# Side-chain changes in a minibinder against an Aquimonas Hpt domain

A helical histidine, the kind of residue that Hpt domains use to relay phosphoryl groups, marked the binding site on the target, an Hpt domain-containing protein from Aquimonas. The site also included basic side chains and a stretch rich in leucines and aromatic rings. All structures and outcomes were computed, and none was measured.

Target sequence: MSIDGFDSLLALYRLALKDKRLKLRRYMASIREAASNEAAEADVTELRGMLHKMAGSAGAYGFPEVSDKARAIERQWIAWIKSPAEARRPVQALCAELLTPTLELLVLIDKAIAAASQATEEQEDP

Starting binder, 88 residues: SEEEDRELLERIIDMIKILLESIDPEMRARLEEQLEYLQSVIASGAADTEEGREQLIRYAKLLLILVADFSPDEEIVEEFDEVFEAIQ

Structure prediction before any mutation:
Amino acid sequence: MSIDGFDSLLALYRLALKDKRLKLRRYMASIREAASNEAAEADVTELRGMLHKMAGSAGAYGFPEVSDKARAIERQWIAWIKSPAEARRPVQALCAELLTPTLELLVLIDKAIAAASQATEEQEDP
Amino acid sequence: SEEEDRELLERIIDMIKILLESIDPEMRARLEEQLEYLQSVIASGAADTEEGREQLIRYAKLLLILVADFSPDEEIVEEFDEVFEAIQ
């Protein structure tokens, strides 16, 4: 007896990755344009939560590079959130530092989306 | 043990049902199809063997993780994160 539903789960996870890719771009843009640390705080909190979930789910679905990169970026935002408000560095400075790692994460997400699509397309050929 | 595996499987299913309530109805319906599939395979007797229970638990865990990923309720997801790690 075997369970033949894993490709269906992977197909739904592919949709989750597409949504996270879009949100990741939107959060970074919003944070970059925020008028102050205080104005960015809600978006940073939401971005951190999304990265946390991505790290867990990507690892479980077989995308360890996505998981590891998301966790590394999350750690930087956690450190910023935990800093006292008067000691926090300007959020735009951290956003600029994390731009390259975030672009690398977006590339890894694109690779995972492609891999997930390929697996579901190869399920039935002959 | 069989008893432990069945209790774990039921607990995972209960958590899935809780998280589904907060998910957008269109996505919830798609995720519910996967839960219904899981439950149909259980009803067919797959849980009667150790191999079947291992496969069902693996599927249920993957579904739970996916459902949590779509959930907008971050407080419940954080509570679930701790419970899921404890189950491992």

Binder helix 3 made most of the starting contacts, flanked by helices 2 and 4. Each candidate carried two changes to the incumbent, the best design at that point. Residues below belong to the binder unless assigned to the target.

## Leu56Val and Leu66Tyr

Leu56 grazed target Ile3, while Leu66 packed against target Leu9, Leu12, Tyr13 and Tyr61. The changes left a much weaker predicted binder and were discarded. Tyr66 hydrogen-bonded to the backbone of target Leu12 but lost target Leu9 and Tyr61, and helix 2 shed several contacts. The larger ring probably fitted poorly, although Val56, barely reaching target Met1, may have contributed.

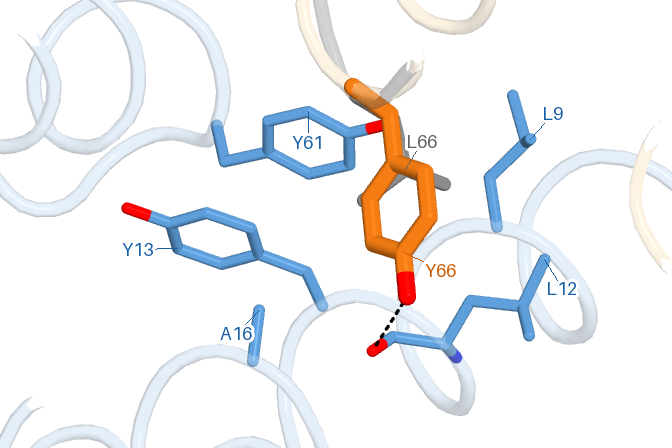
Leu66Tyr near target Leu9, Leu12, Tyr13 and Tyr61, with the old side chain gray, the new one orange and target residues blue. In every panel, a dashed line is a polar contact in that particular model; the text counts only contacts that most of the models share.

## Gln34Glu and Asp81Glu

Gln34 lay against target Leu9 and Leu12, and Asp81 hydrogen-bonded to target His52. The variant seemed, in the prediction, to bind about as strongly as the incumbent, which stayed. Both glutamates preserved these contacts, and Glu34 added a hydrogen bond to target Ser8. Such a bond may gain little when water can satisfy the same groups.

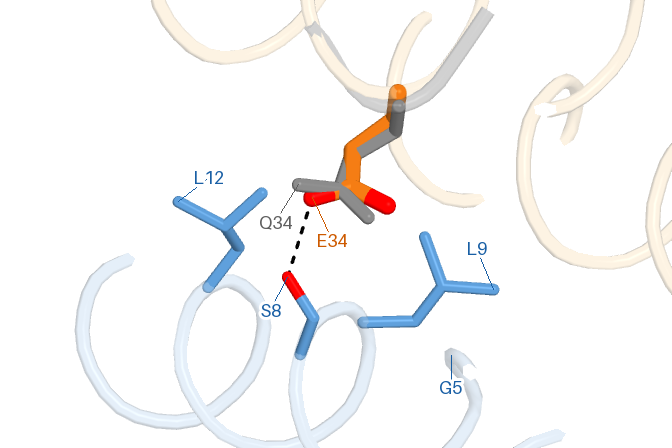
Gln34Glu beside target Ser8, Leu9 and Leu12.

## Leu56His and Asp81Asn

Leu56 had only a marginal contact with target Ile3, whereas Asp81 had its hydrogen bond to target His52. In this binder, the changes did not appreciably alter predicted binding and were not kept. Neither new residue held a steady target contact, suggesting that both original interactions were dispensable.

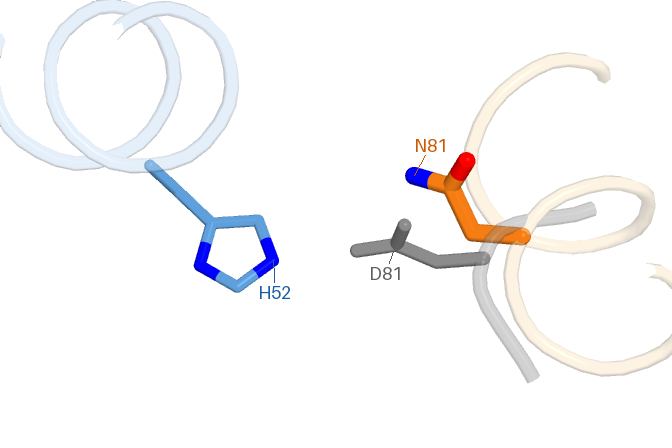
Asp81Asn near target His52.

## Leu56Phe and Ile65Glu

Leu56 brushed target Ile3, and Ile65 rested on target Ser57 and Ala60. Predicted affinity decreased relative to the incumbent, and the pair was dropped. Phe56 remained marginal, but Glu65 lost target Ala60, and neighboring Leu66 lost target Leu9 and Tyr61. Placing a carboxylate against this uncharged surface was the likelier cause, though it was not tested alone.

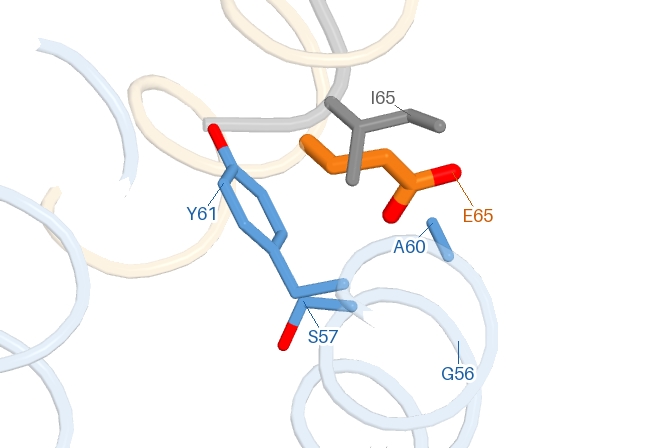
Ile65Glu beside target Gly56, Ser57, Ala60 and Tyr61.

## Ser71Glu and Glu78Gln

Ser71, in a loop, made a backbone hydrogen bond with target Lys53, and Glu78 formed a salt bridge with target Arg48. The changes left an equally good predicted binder, so the incumbent remained. The backbone bond survived, while Gln78 made no lasting contact. The salt bridge apparently contributed little, as is common at solvent-exposed edges.

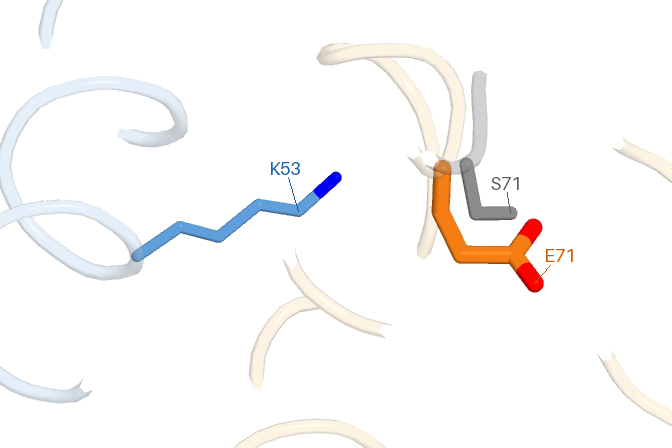
Ser71Glu near target Lys53.

## Gln34Glu and Asp69Glu

Gln34 touched target Leu9 and Leu12. Asp69 formed a salt bridge with target Lys20 and also contacted target Lys53 and Ser57. The variant appeared to bind about as strongly as the incumbent in the model and was not adopted. Glu69 kept the bridge and hydrogen-bonded to target Ser57, while Glu34 again reached target Ser8. Either acid seemed to suit position 69.

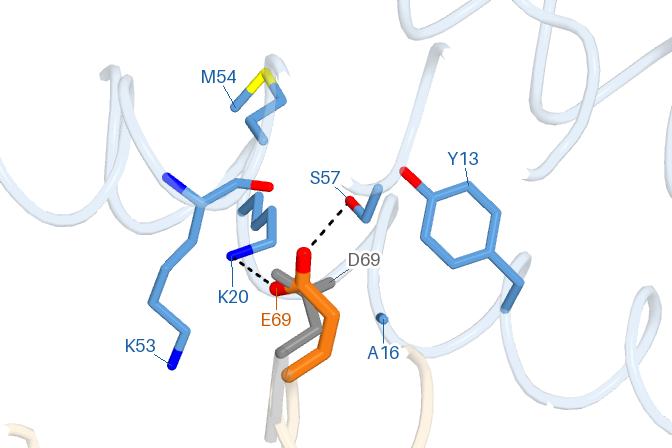
Asp69Glu among target Lys20, Lys53 and Ser57.

## Tyr59Phe and Leu62Met

Tyr59 covered target Ile3, Gly5, Phe6 and Leu9, and Leu62 packed against target Phe6, Ala60 and Tyr61. Together the changes boosted predicted binding, and this candidate became the incumbent.

Phe59 kept all four partners, while Met62 retained target Phe6 and Tyr61 but lost Ala60. Elsewhere, Asp73 gained a salt bridge with target Lys23 and Phe70 reached target Leu15, though a few other contacts lapsed. Removing a hydroxyl from a nonpolar patch, or fitting flexible methionine against aromatic rings, may have helped. The contacts did not settle which.

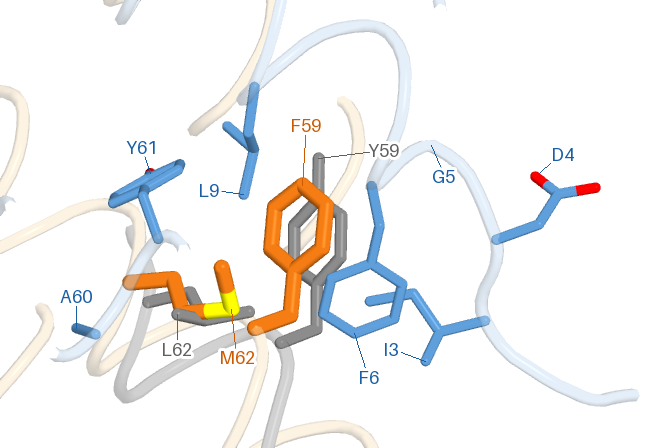
Tyr59Phe and Leu62Met against target Ile3, Phe6, Leu9 and Tyr61.

## Gln34Ile and Phe59Gly

Gln34 contacted target Leu9 and Leu12, while the new Phe59 spanned target Ile3, Gly5, Phe6 and Leu9. Computed affinity fell far below the incumbent's, and both changes were discarded. Ile34 shifted to target Ser8 and Leu9, and Gly59 had no stable contact. Loss of the ring probably dominated, and glycine also tends to destabilize helices, but an effect of Ile34 could not be excluded.

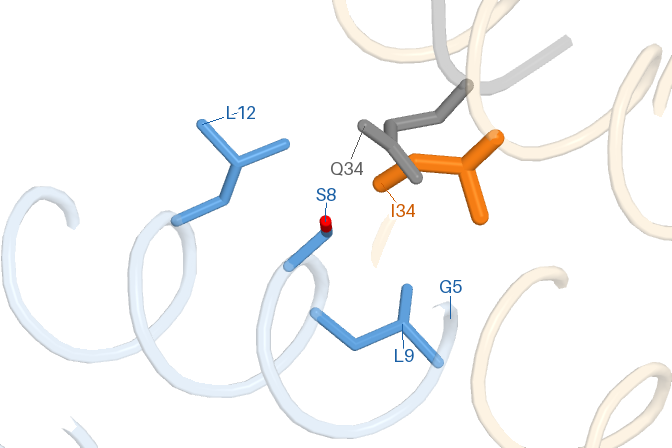
Gln34Ile beside target Ser8, Leu9 and Leu12.

## Glu74Met and Asp81Leu

In helix 4, Glu74 sat close to the like-charged target Glu46, and Asp81 packed against and hydrogen-bonded to target His52. The changes left a stronger predicted binder, which became the incumbent.

Met74 packed on target Gly49 and Lys53, whereas Leu81 only skimmed target His52 and Lys53. Ile65 and Leu66 both gained contact with target Tyr61, and Asp73 lost its salt bridge. Exchanging charge repulsion for nonpolar packing at position 74 was a plausible explanation, although Leu81 may have shared the credit.

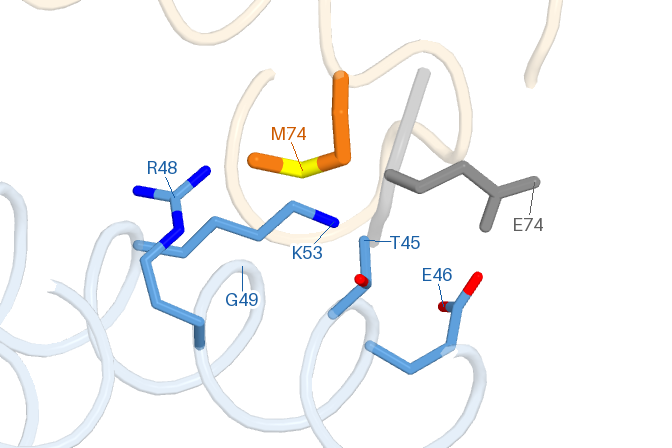
Glu74Met near target Glu46, Gly49 and Lys53.

## Met62Gln and Ile65Ala

Met62 packed against target Phe6 and Tyr61, and Ile65 against target Gly56, Ser57 and Tyr61. The variant was predicted to bind far less strongly than the incumbent and was set aside. Gln62 kept its partners and added a hydrogen bond to the backbone of target Ala60, but Ala65 touched only target Ser57. Alanine was probably too short to cover this surface.

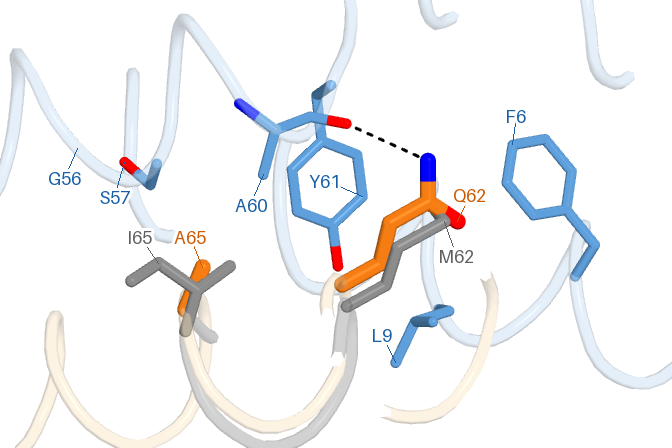
Met62Gln and Ile65Ala near target Phe6, Ser57, Ala60 and Tyr61.

## Ala46Val and Asp69Glu

Ala46, in a loop, touched target Met1. Asp69 held its salt bridge with target Lys20 and a hydrogen bond to target Ser57. The changes did not alter modelled binding to any clear degree, and the incumbent stayed. Val46 kept the same partner. Glu69 added packing on target Tyr13 and Lys53, but Ile65 and Leu66 each lost a contact, possibly offsetting the gain.

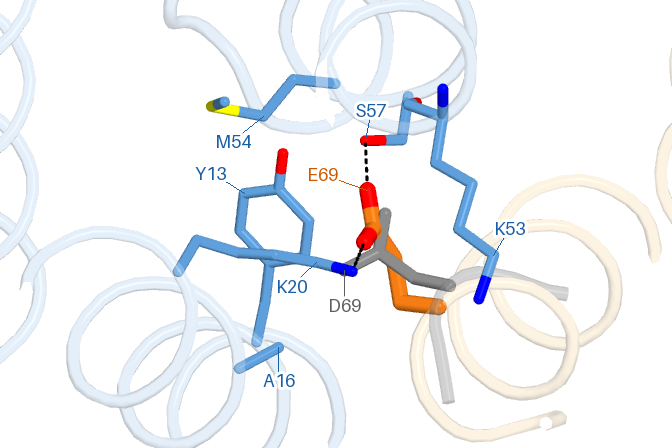
Asp69Glu among target Tyr13, Lys20, Lys53 and Ser57.

## Phe70Lys and Met74Ser

Phe70 lay on target Leu15 and Ala16, and Met74 on target Gly49 and Lys53. Predicted affinity decreased sharply, and the incumbent was retained. Lys70 kept only target Ala16, Ser74 made no steady contact, and Arg30 and Tyr37 in helix 2 lost interactions. Removing two nonpolar supports likely loosened the interface, but their separate costs were unresolved.

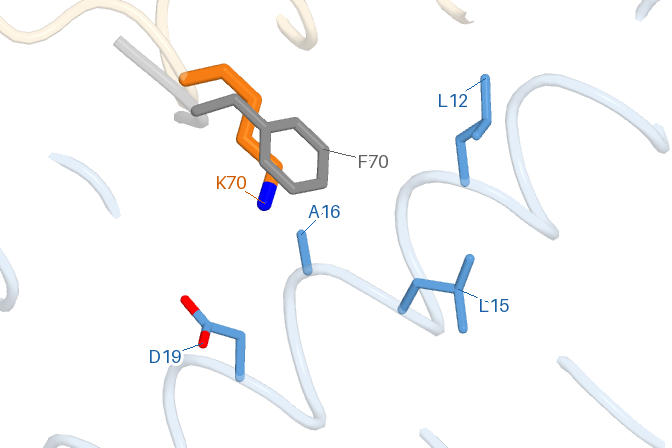
Phe70Lys near target Leu15, Ala16 and Asp19.

## Ser44Gln and Ala46Val

Ser44, in helix 2, had no regular target partner, and Ala46 touched target Met1. The changes left a binder predicted to be as good as the incumbent and were not carried forward. Gln44 just reached target Met1, and Val46 packed against it. This terminal residue probably offered little firm surface to grip.

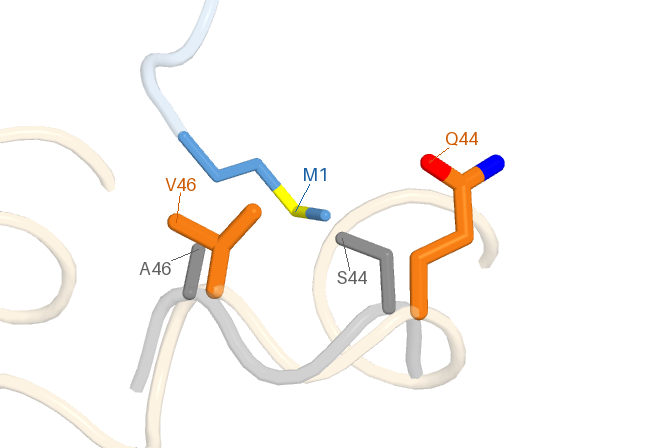
Ser44Gln and Ala46Val beside target Met1.

## Ala46Val and Met62Gln

Ala46 contacted target Met1, and Met62 lay against target Phe6 and Tyr61. The variant seemed to bind about as strongly as the incumbent in the prediction and did not replace it. Val46 barely met its partner, while Gln62 kept both rings and again bonded to the backbone of target Ala60. Since Val46 had appeared neutral before, glutamine was evidently tolerated, implicating Ile65Ala in the earlier large loss.

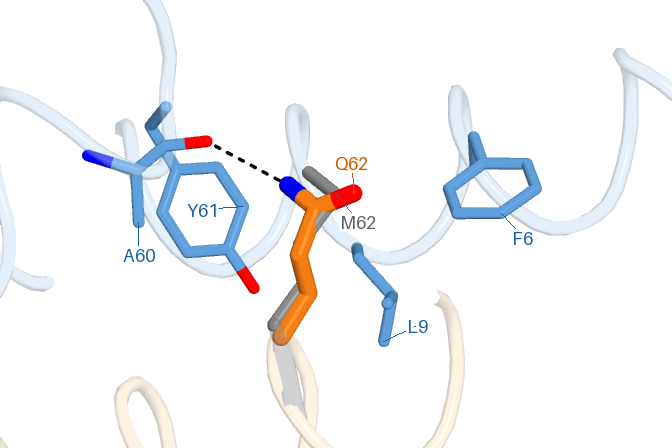
Met62Gln beside target Phe6, Ala60 and Tyr61.

## Gln34Glu and Asp69Glu

In the current incumbent, Gln34 still touched target Leu9 and Leu12, and Asp69 bonded to target Lys20 and Ser57. The pair made no clear difference to predicted binding and was not kept. Glu34 again bonded to target Ser8, and Glu69 spread onto target Tyr13 and Lys53 as Ile65 and Leu66 each lost a contact. The new interactions apparently brought no net benefit.

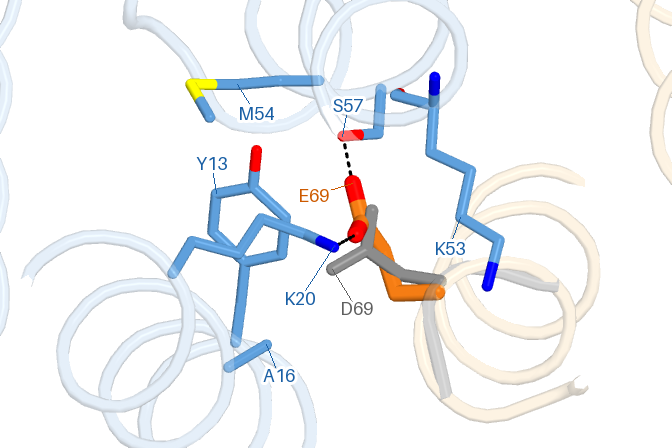
Asp69Glu near target Tyr13, Lys20, Lys53 and Ser57.

## Leu66Val and Met74Asn

Leu66 packed among target Leu9, Leu12, Tyr13 and Tyr61, and Met74 against target Gly49 and Lys53. Computed affinity decreased relative to the incumbent, which remained. The shorter Val66 missed target Leu9, and Asn74 traded packing for hydrogen bonds to target Glu46 and Lys53. Either change could have been responsible, since both gave up nonpolar contact.

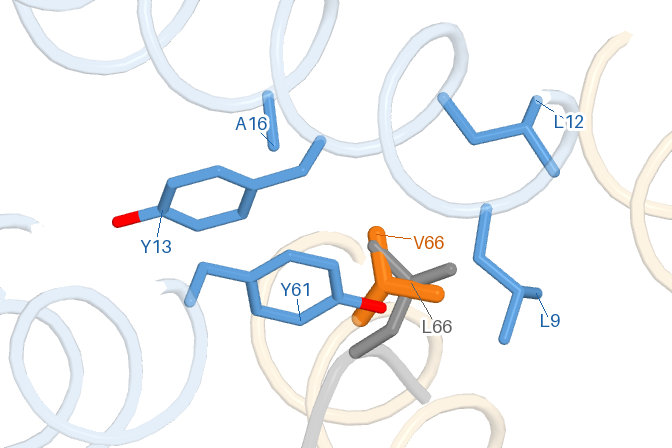
Leu66Val among target Leu9, Leu12, Tyr13 and Tyr61.

## Glu51Gln and Phe84Trp

Glu51 grazed target Met1, and Phe84 lightly touched target Gly56 and Ala60. The changes left an equally good predicted binder and were not adopted. Gln51 had no steady contact, while Trp84 packed on target Ala60. Extra bulk at this edge seemed to be accommodated without adding much.

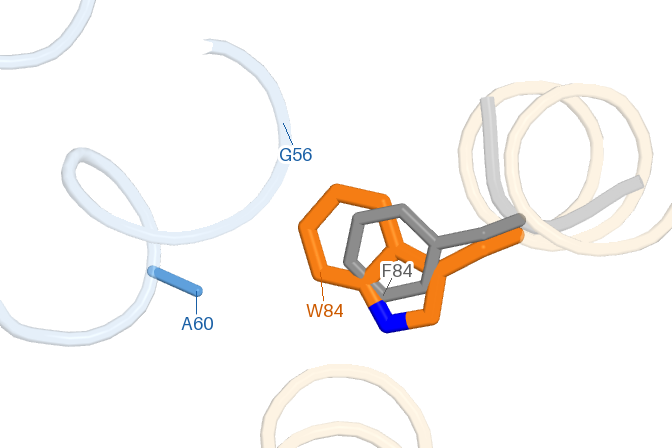
Phe84Trp near target Gly56 and Ala60.

## The final design

The best design carried Tyr59Phe, Leu62Met, Glu74Met and Asp81Leu. It was predicted to bind more strongly than the starting binder, with a confidently modelled interface.

Final sequence: SEEEDRELLERIIDMIKILLESIDPEMRARLEEQLEYLQSVIASGAADTEEGREQLIRFAKMLLILVADFSPDMEIVEEFLEVFEAIQ

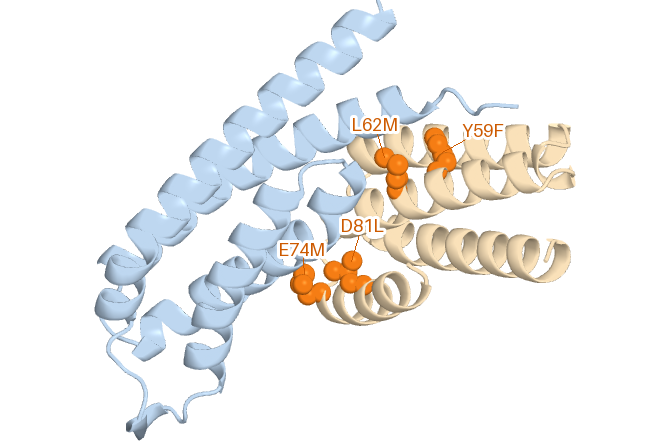
The final complex, with the target pale blue, the binder pale orange and side chains that differ from the start shown as orange spheres.

## What the predictions favor

The predictions favored a well-fitted nonpolar face on binder helix 3, although paired changes left most individual contributions inferred. This meant phenylalanine at 59 over target Ile3, Phe6 and Leu9, isoleucine at 65 against target Gly56, Ser57 and Tyr61, leucine at 66 among target Leu9, Leu12, Tyr13 and Tyr61, and phenylalanine at 70 on target Leu15 and Ala16. Position 62 accepted methionine or glutamine against the target's aromatic rings.

Beside this core, methionine was favored at 74, where glutamate had faced target Glu46, and either acid served at 69 opposite target Lys20. The polar contacts with target Arg48 and His52 appeared dispensable, and added contacts with target Met1 or Ser8 brought no predicted gain.

The changes to avoid were those that accompanied weaker predicted binding: removing the ring at 59, shortening or charging 65, replacing leucine at 66 with tyrosine or valine, and placing lysine at 70 or a small polar residue at 74.